Side-chain replacements in a minibinder against a Flavobacteriaceae 3D domain-containing protein

The starting design is a 71-residue helical minibinder that lays its second and third helices against a 3D domain-containing protein from Flavobacteriaceae. All structures and outcomes here are computed predictions, and real binding may differ.

The target sequence, possibly one domain of the full protein: MIRNFFFVLCCITLFSCANKSVEKKENPYVWKTLSVKATAYNSLAYQTSSTPTIAAWGDSLKPGDKYIAVSKDLLKLGLNRNTEVKLEGFSGTYLVKDKMHSKWRNRIDIYMGTDVKKAIEYGVKKINLQYKILKDSLKTP

The starting binder: GLAELARIARGVLSESTPDEIDEIRETVKTLLIAGSEIKEKSGSEDARRAANDLQQGLTVILFEIRIEAYQ

Predicted starting complex, target first:
Amino acid sequence: MIRNFFFVLCCITLFSCANKSVEKKENPYVWKTLSVKATAYNSLAYQTSSTPTIAAWGDSLKPGDKYIAVSKDLLKLGLNRNTEVKLEGFSGTYLVKDKMHSKWRNRIDIYMGTDVKKAIEYGVKKINLQYKILKDSLKTP
Amino acid sequence: GLAELARIARGVLSESTPDEIDEIRETVKTLLIAGSEIKEKSGSEDARRAANDLQQGLTVILFEIRIEAYQ
């Protein structure tokens, strides 16, 4: 009984702290620009929504989702898992969901679901991208 | 067949530089487009069948390029 009252008191205290910390803060993010070489890829015929592609960090890639893979050197620049990216020539916001083999440098691979024709027509292009990172992450590589 | 093509492609791609893989990707793109045009415009069943077979092989190469790009 006393233990139950103590747990309830702790929950109330944590709830109060959470409410008090709901202050609006200045935008803690910055957008950085990078020029990259870009290609496109698909889920193959047997990698559909029923048998999805599993990315390097365990995420399922689903057709229609806006994802990219990045070369390993870009991870060091802050293009980590779930980093928001805006791509020249594409609308909306992409997420970094995968990483490429270490032989690749300054590269991204754009997930195009099951639209094989679009991926083929994209080819290989040099594009600009913008990526969003926390200001504080620039201090801890 | 296609399994043997995949094994051969994997061997070639593993020894290829990124620039060489880019060249292969662009060649595959060109051939896939050409195959699609043959299938749309040809009145010959033999030509359409050959284009289909080519496109199957090219798709295997694209799959192996994707595997090579990821660990």

Along helix 2, the binder's Pro18 and Ile21 rest on target Trp104, and its Asp19 and Asp22 pair with target Lys37, with Asp22 also reaching target Arg107. Binder Arg25, Glu26 and Lys29 hydrogen-bond to the target's backbone, and binder Leu32 meets Ile120 on a target helix. From helix 3, Phe63 leans on target Leu44, Glu68 pairs with target Lys103, and Tyr70 hydrogen-bonds to target Asp109. Each mutant is made from the incumbent, the best design so far, and compared with it.

P18W replaces the proline near the start of the binder's helix 2, which lies against target Lys103 and Trp104. The mutant is predicted to impair binding severely. It cannot be placed on the target with confidence, so the idea that the indole is too bulky here remains a guess.

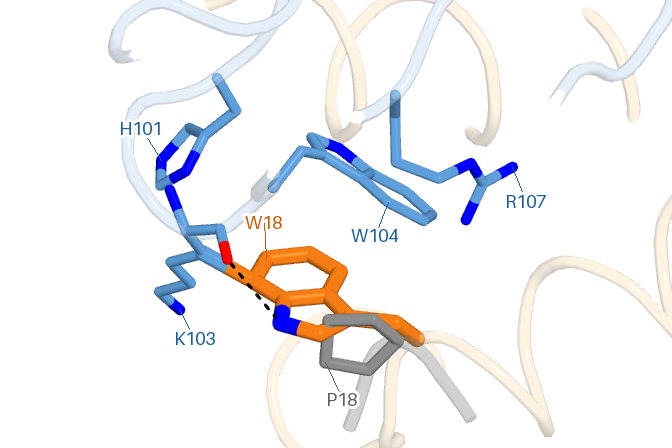
P18W near target His101, Lys103, Trp104 and Arg107, with the old side chain gray, the new one orange and target residues blue. Only one of the repeated predictions is pictured each time, with dashes for its possible hydrogen bonds; the description keeps to bonds found in a majority of the models.

E26Y changes a helix 2 glutamate that touches target Val124 and hydrogen-bonds to its backbone. This mutant outperforms the start in silico and becomes the incumbent. The tyrosine settles on target Ile120, and binder Arg25 gains a salt bridge to target Asp109, although binder Asp22 loses its bridge to target Lys37. Covering a hydrophobic side chain with a ring plausibly helps, but the rearranged polar contacts may contribute too.

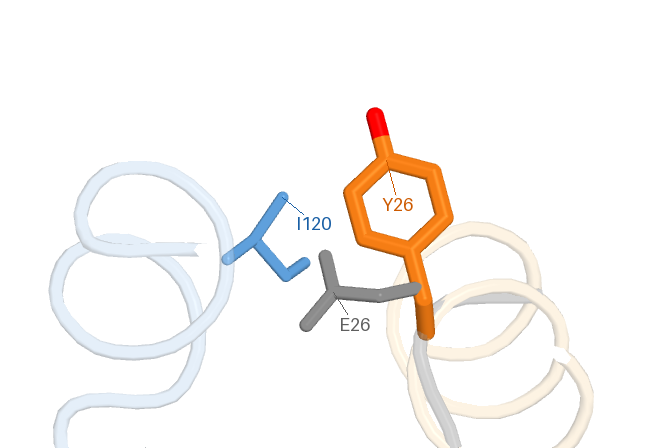
E26Y beside target Ile120, with the old binder laid onto the new pose.

Q71Y alters the binder's C-terminal residue, which only grazes target Lys72 and His101. In silico it underperforms by a wide margin. The tyrosine merely brushes target Ile54 and His101, and the contacts do not explain so large a loss.

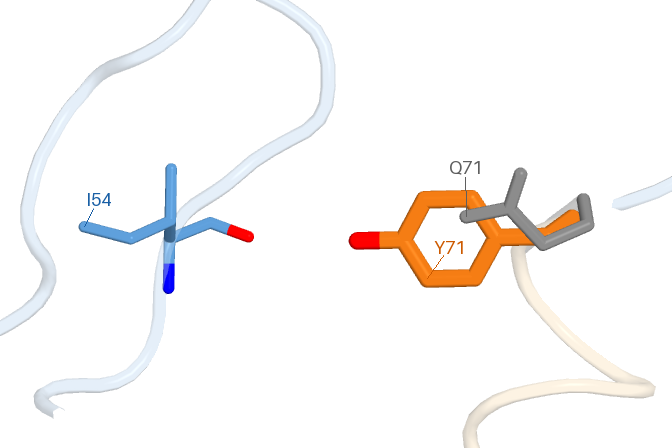
Q71Y shown with target Ile54.

Q71R puts a positive charge in place of the same loosely engaged glutamine. The replacement is predicted to impair binding greatly. The arginine does lie against target His101, while binder Arg66 loses a hydrogen bond to target Thr53. That loss does not occur with tyrosine, so no shared cause is evident, and Gln71 stays.

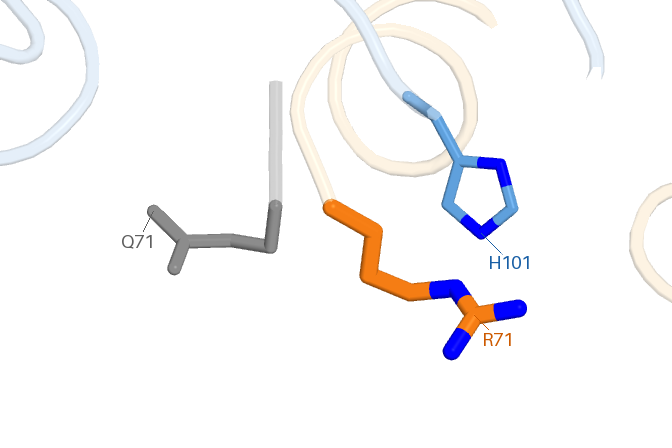
Q71R shown with target His101.

D19P/R25N changes two charged residues of helix 2. Asp19 pairs with target Lys37, while Arg25 hydrogen-bonds to target Thr39 and pairs with target Asp109, close to the like charge of target Arg107. The mutant heavily underperforms the incumbent in silico. Neither new residue holds a steady contact. The lost salt bridges are a likely cause, though the two replacements cannot be judged separately.

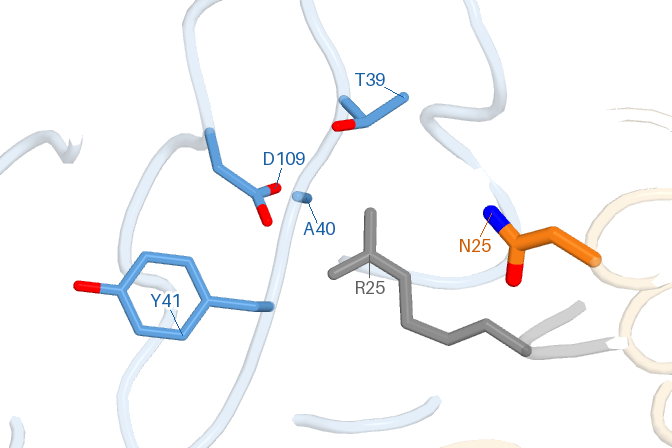
R25N with target Thr39, Ala40, Tyr41 and Asp109.

Y70M replaces the helix 3 tyrosine that sits among target Ala69, Asp98 and Met100 and hydrogen-bonds to target Asp109. It is predicted to impair binding. Methionine only skims target Lys99 and His101, and binder Arg25 also loses its bridge to target Asp109. A flexible side chain with no hydrogen-bond donor seems poorly suited to this partly polar site.

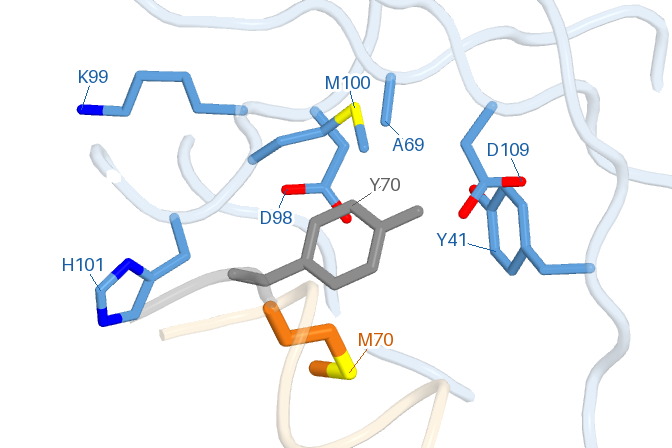
Y70M with target residues including Ala69, Asp98, Met100 and Asp109.

P18I puts a branched aliphatic residue where the binder's proline meets target Lys103 and Trp104. The mutant underperforms badly in silico. No reliable pose emerges, which leaves no contacts to interpret, but hydrophobicity alone apparently does not substitute for proline in this design.

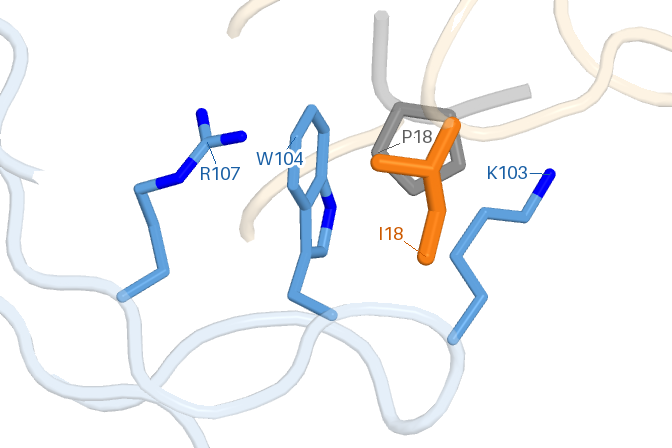
P18I near target Lys103, Trp104 and Arg107.

P18E brings an acid to that same contact with target Lys103 and Trp104. This is predicted to impair binding sharply, and the binder's placement is again uncertain. Since three very different side chains behave alike, proline's compact, rigid ring may be helping to seat the designs seen so far.

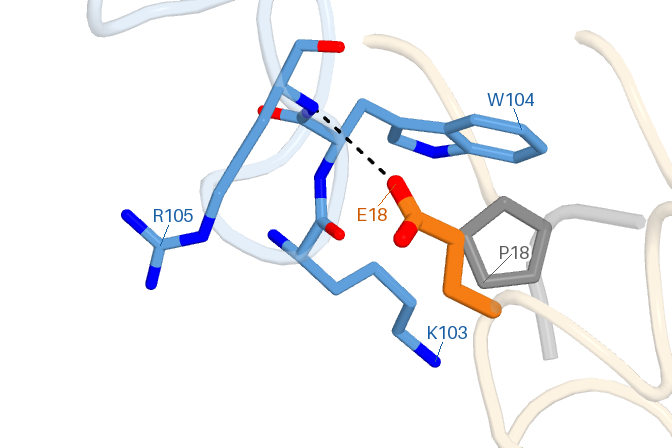
P18E near target Lys103, Trp104 and Arg105.

I21D/K29D adds two acids to helix 2. Ile21 rests on target Trp104, while Lys29 lies across target Val116 and Ile120 and hydrogen-bonds to target Asn42 and the backbone of Ala40. The pair underperforms in silico. Both aspartates keep the packing partners, and Asp21 even pairs with target Lys103, but the lysine's hydrogen bonds are gone. Their loss, or the cost of putting charges against hydrophobic surface, may outweigh the new salt bridge.

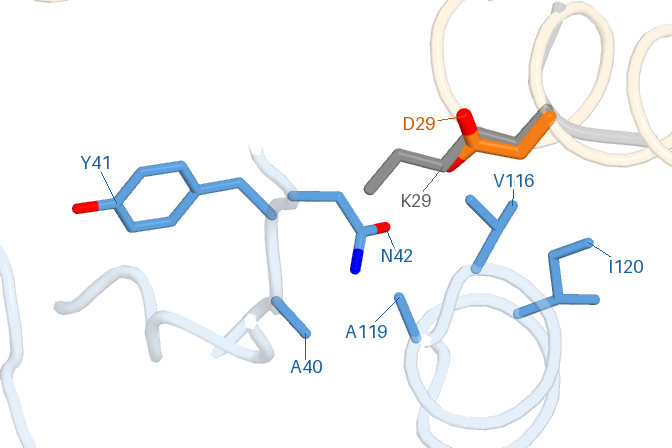
K29D with target residues including Ala40, Asn42, Val116 and Ile120.

R66Q shortens and neutralizes a helix 3 arginine that hydrogen-bonds to target Thr53. It is predicted to improve binding, so the incumbent now carries E26Y/R66Q. The glutamine makes only glancing contact with target Asn42, Leu44, Gln47 and Thr53. Elsewhere, binder Ser14 gains a backbone hydrogen bond to target Lys103, and binder Asp22 meets target Trp104. The benefit may be indirect, with the smaller residue letting the binder settle more comfortably.

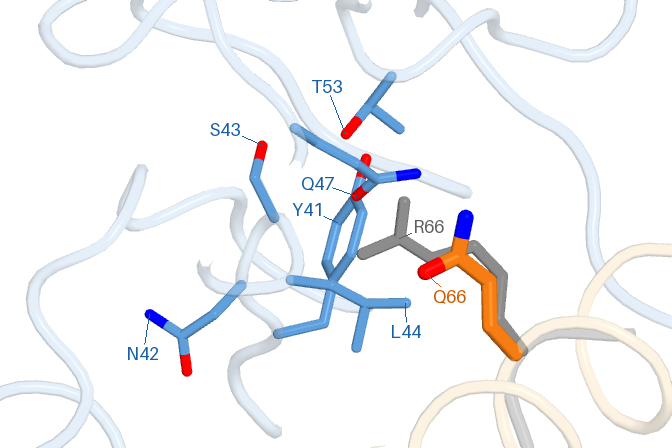
R66Q with target residues including Asn42, Leu44, Gln47 and Thr53.

L32Y enlarges a helix 2 leucine that has no steady target contact in the incumbent. The mutant outperforms in silico, and the replacement is carried forward. Tyr32 reaches target Lys117 and Ile120, and the pose shifts, restoring the bridge from binder Asp22 to target Lys37 while giving up backbone hydrogen bonds from binder Leu13 and Ser14 to target Lys103. The ring probably spans a gap to the target helix that leucine did not reliably fill.

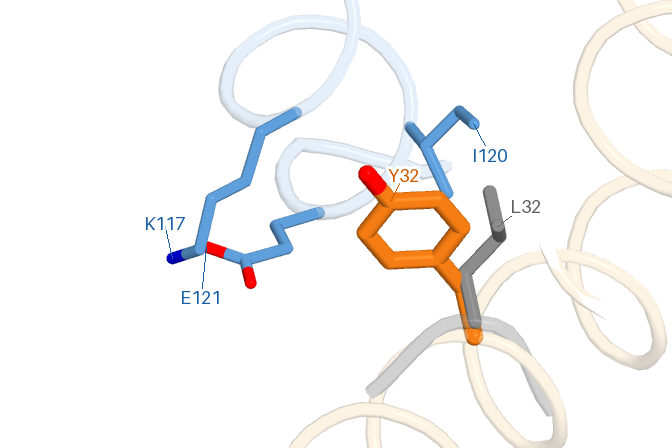
L32Y with target Lys117, Ile120 and Glu121, the old binder laid onto the new pose.

P18E is now made in this incumbent, where the proline still lies on target Lys103 and Trp104. Predicted binding is about unchanged, and proline stays. The glutamate keeps contact with target Trp104 and forms a salt bridge with target Arg107. This replacement was very costly before R66Q and L32Y, which suggests that a binder better anchored elsewhere depends less on the proline.

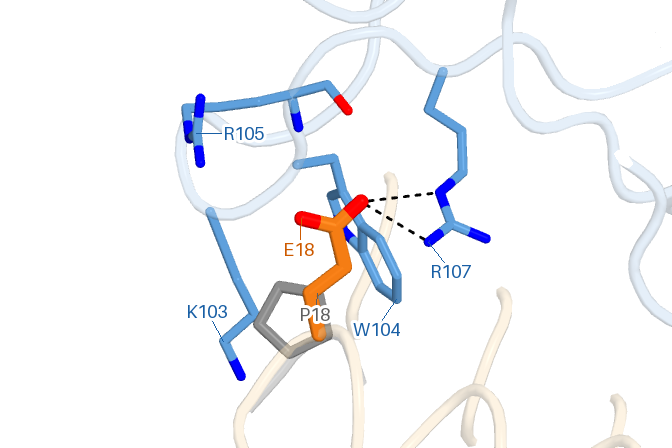
P18E with target Lys103, Trp104, Arg105 and Arg107.

D22E lengthens the helix 2 aspartate that bridges target Lys37 and Arg107 and touches target Val124. In silico, the mutant underperforms. Glutamate keeps both salt bridges, but neighboring binder Asp19 loses its own to target Lys37. The longer acid may take up a lysine that two aspartates could share.

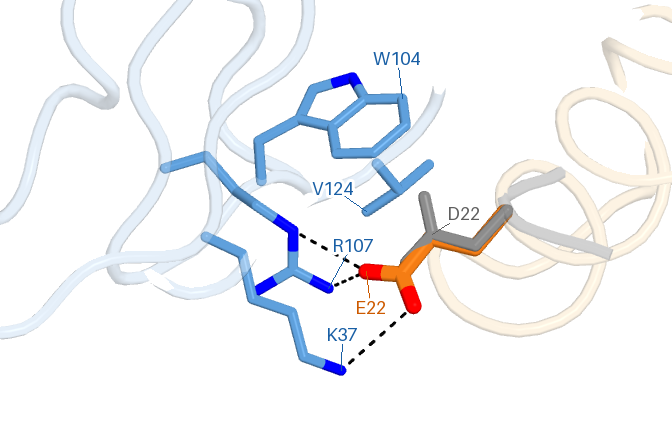
D22E with target Lys37, Trp104, Arg107 and Val124.

S16W/D22M replaces that same aspartate along with a binder loop serine whose backbone hydrogen-bonds to target Lys103. The combination is predicted to impair binding strongly. Trp16 keeps the backbone bond, but the pose shifts and Met22 lies on target Trp104. The salt bridges to target Lys37 and Arg107 disappear, including that of binder Asp19. This is a plausible cause, though the tryptophan may share the blame.

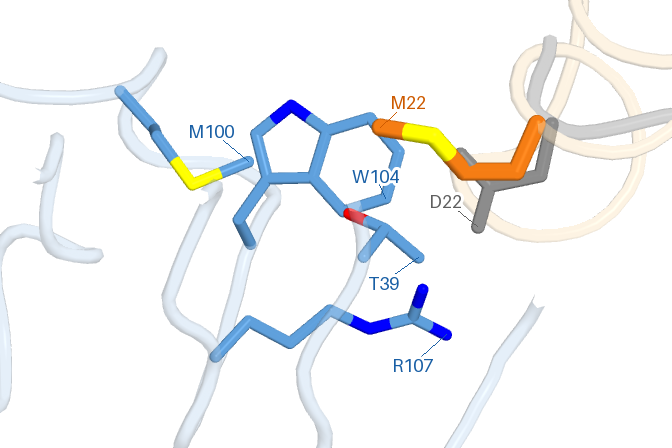
D22M with target Thr39, Met100, Trp104 and Arg107, the old binder laid onto the new pose.

P18Y/Y70D changes both the proline on target Lys103 and Trp104 and the tyrosine that nestles by target Tyr41 and Met100 and bonds to Asp109. The mutant comes out about level in silico, and the incumbent stands. The pose is a different one, in which Tyr18 has no steady contact and Asp70 touches target Ile54 and hydrogen-bonds to its backbone. The tie therefore says little about whether the usual pose tolerates either replacement.

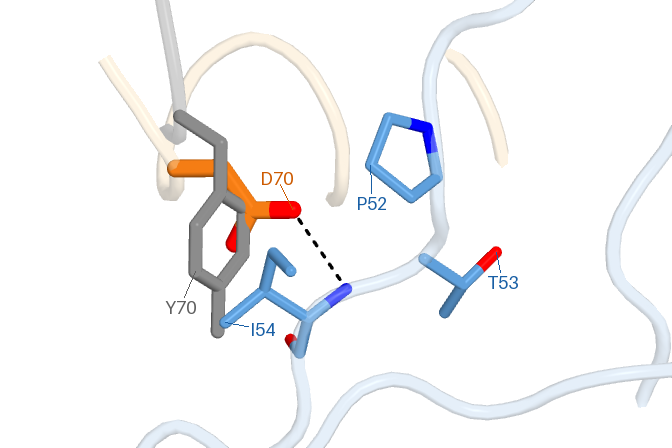
Y70D with target Pro52, Thr53 and Ile54, the old binder laid onto the new pose.

K29R exchanges the helix 2 lysine that now lies along target Ile120 and Glu121 and hydrogen-bonds to the latter's backbone. It makes little difference to predicted binding and is not kept. Arginine preserves the contact and the hydrogen bond with target Glu121, so either long, basic donor appears to serve.

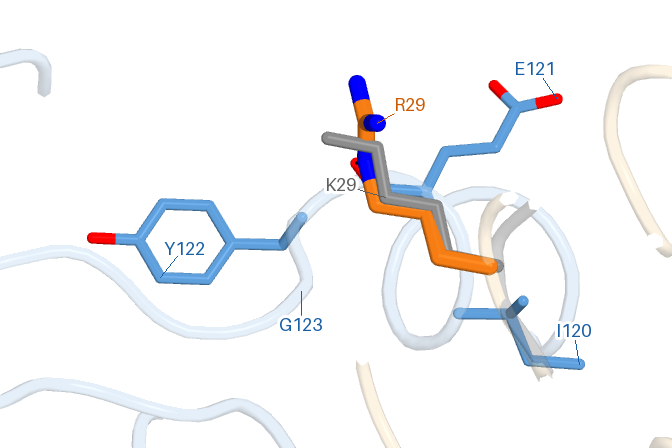
K29R with target Ile120, Glu121, Tyr122 and Gly123.

Y32R replaces the binder ring that rests on target Lys117 and Ile120. The mutant underperforms markedly in silico. Arginine retains only the isoleucine contact, while binder Val28 and Thr59 come away from target Ile120 and Val116, respectively. A positive charge is probably unwelcome beside the target's lysine, and arginine, like leucine, lacks the broad aromatic face.

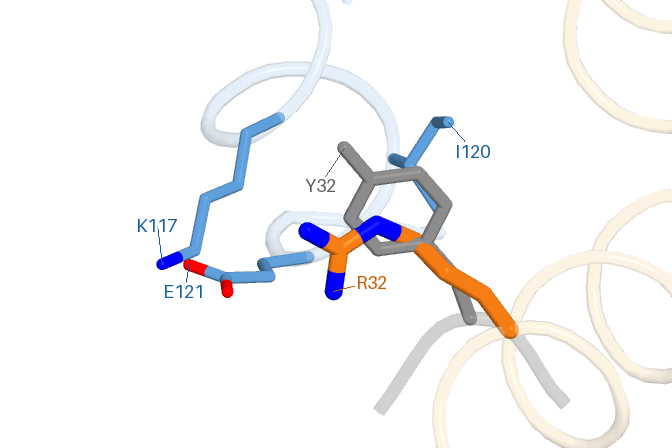
Y32R with target Lys117, Ile120 and Glu121.

S16K/R25D changes the loop serine, whose backbone bonds to target Lys103, and the helix 2 arginine, which now touches target Thr39 and Val124 and bonds to the backbone of target Ala40. Together they are predicted to impair binding severely. Lys16 hardly reaches target Lys103, and Asp25 only grazes target Val124. Both mutants that shorten binder Arg25 fare very poorly, suggesting that its reach and charge matter, although neither isolates it.

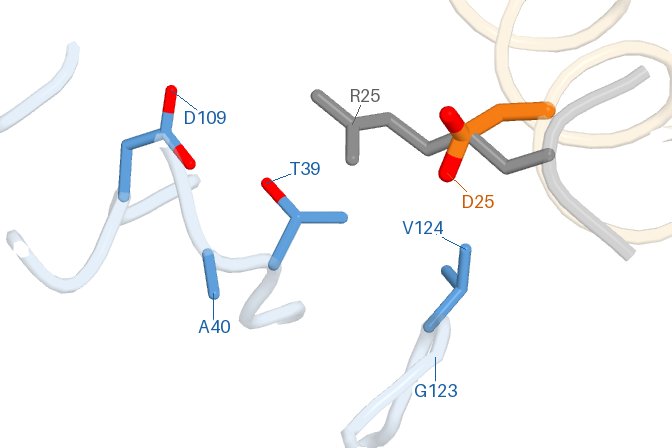
R25D with target residues including Thr39, Ala40, Asp109 and Val124.

L62F/Y70H alters two helix 3 residues. Leu62 touches target Ile120, and Tyr70 lies among target Tyr41, Ala69, Asp98, Lys99 and Met100 while bonding to Asp109. The mutant outperforms in silico and takes over as incumbent. Phe62 covers target Ala119 as well as Ile120, His70 keeps target Tyr41 and the hydrogen bond to Asp109, and binder Glu68 settles against target Lys103 and Trp104. Phenylalanine may add useful packing while histidine preserves a hydrogen-bonding ring, but neither can be credited alone.

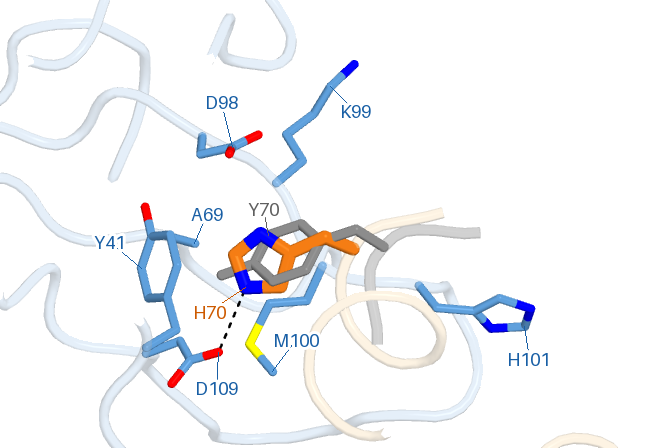
Y70H with target residues including Tyr41, Met100 and Asp109.

The best design of the series is thus E26Y/L32Y/L62F/R66Q/Y70H, which far outperforms the start in silico and has a confidently predicted interface. Its sequence is: GLAELARIARGVLSESTPDEIDEIRYTVKTLYIAGSEIKEKSGSEDARRAANDLQQGLTVIFFEIQIEAHQ

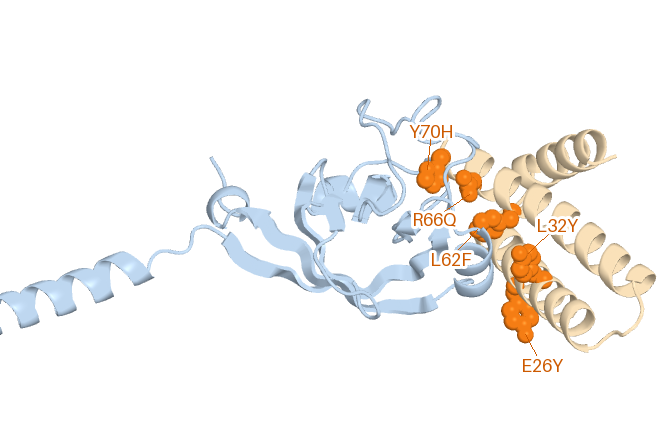
The final complex, with the target pale blue, the binder pale orange and side chains that differ from the start as orange spheres.

Against this target, the predictions favor aromatic side chains around the helix bearing target Lys117, Ala119 and Ile120. Binder Tyr32 is the clearest case, with Phe62 supported only as part of a pair. Binder Tyr26 helps when introduced, although it has no steady contact in the final complex. On helix 3, the predictions prefer glutamine to arginine at position 66, where it ends up against target Tyr41 and Leu44 and bonded to the backbone of Asn42. In this pose, binder position 70 suits a ring that can hydrogen-bond to target Asp109.

The favored polar pattern on helix 2 has short acids at 19 and 22 facing target Lys37 and Arg107, arginine at 25 reaching the backbone of target Ala40, and lysine or arginine at 29 for the backbone of target Glu121. Around target Lys103 and Trp104, binder Pro18, Ile21 and Glu68 carry the side-chain contacts, and proline is the safest choice at 18 even though its importance varies with the background. In the binder, the predictions argue against lengthening or neutralizing Asp22, shortening Arg25, placing acids at 21 and 29 together, and using arginine at 32, methionine at 70, or tyrosine or arginine at 71.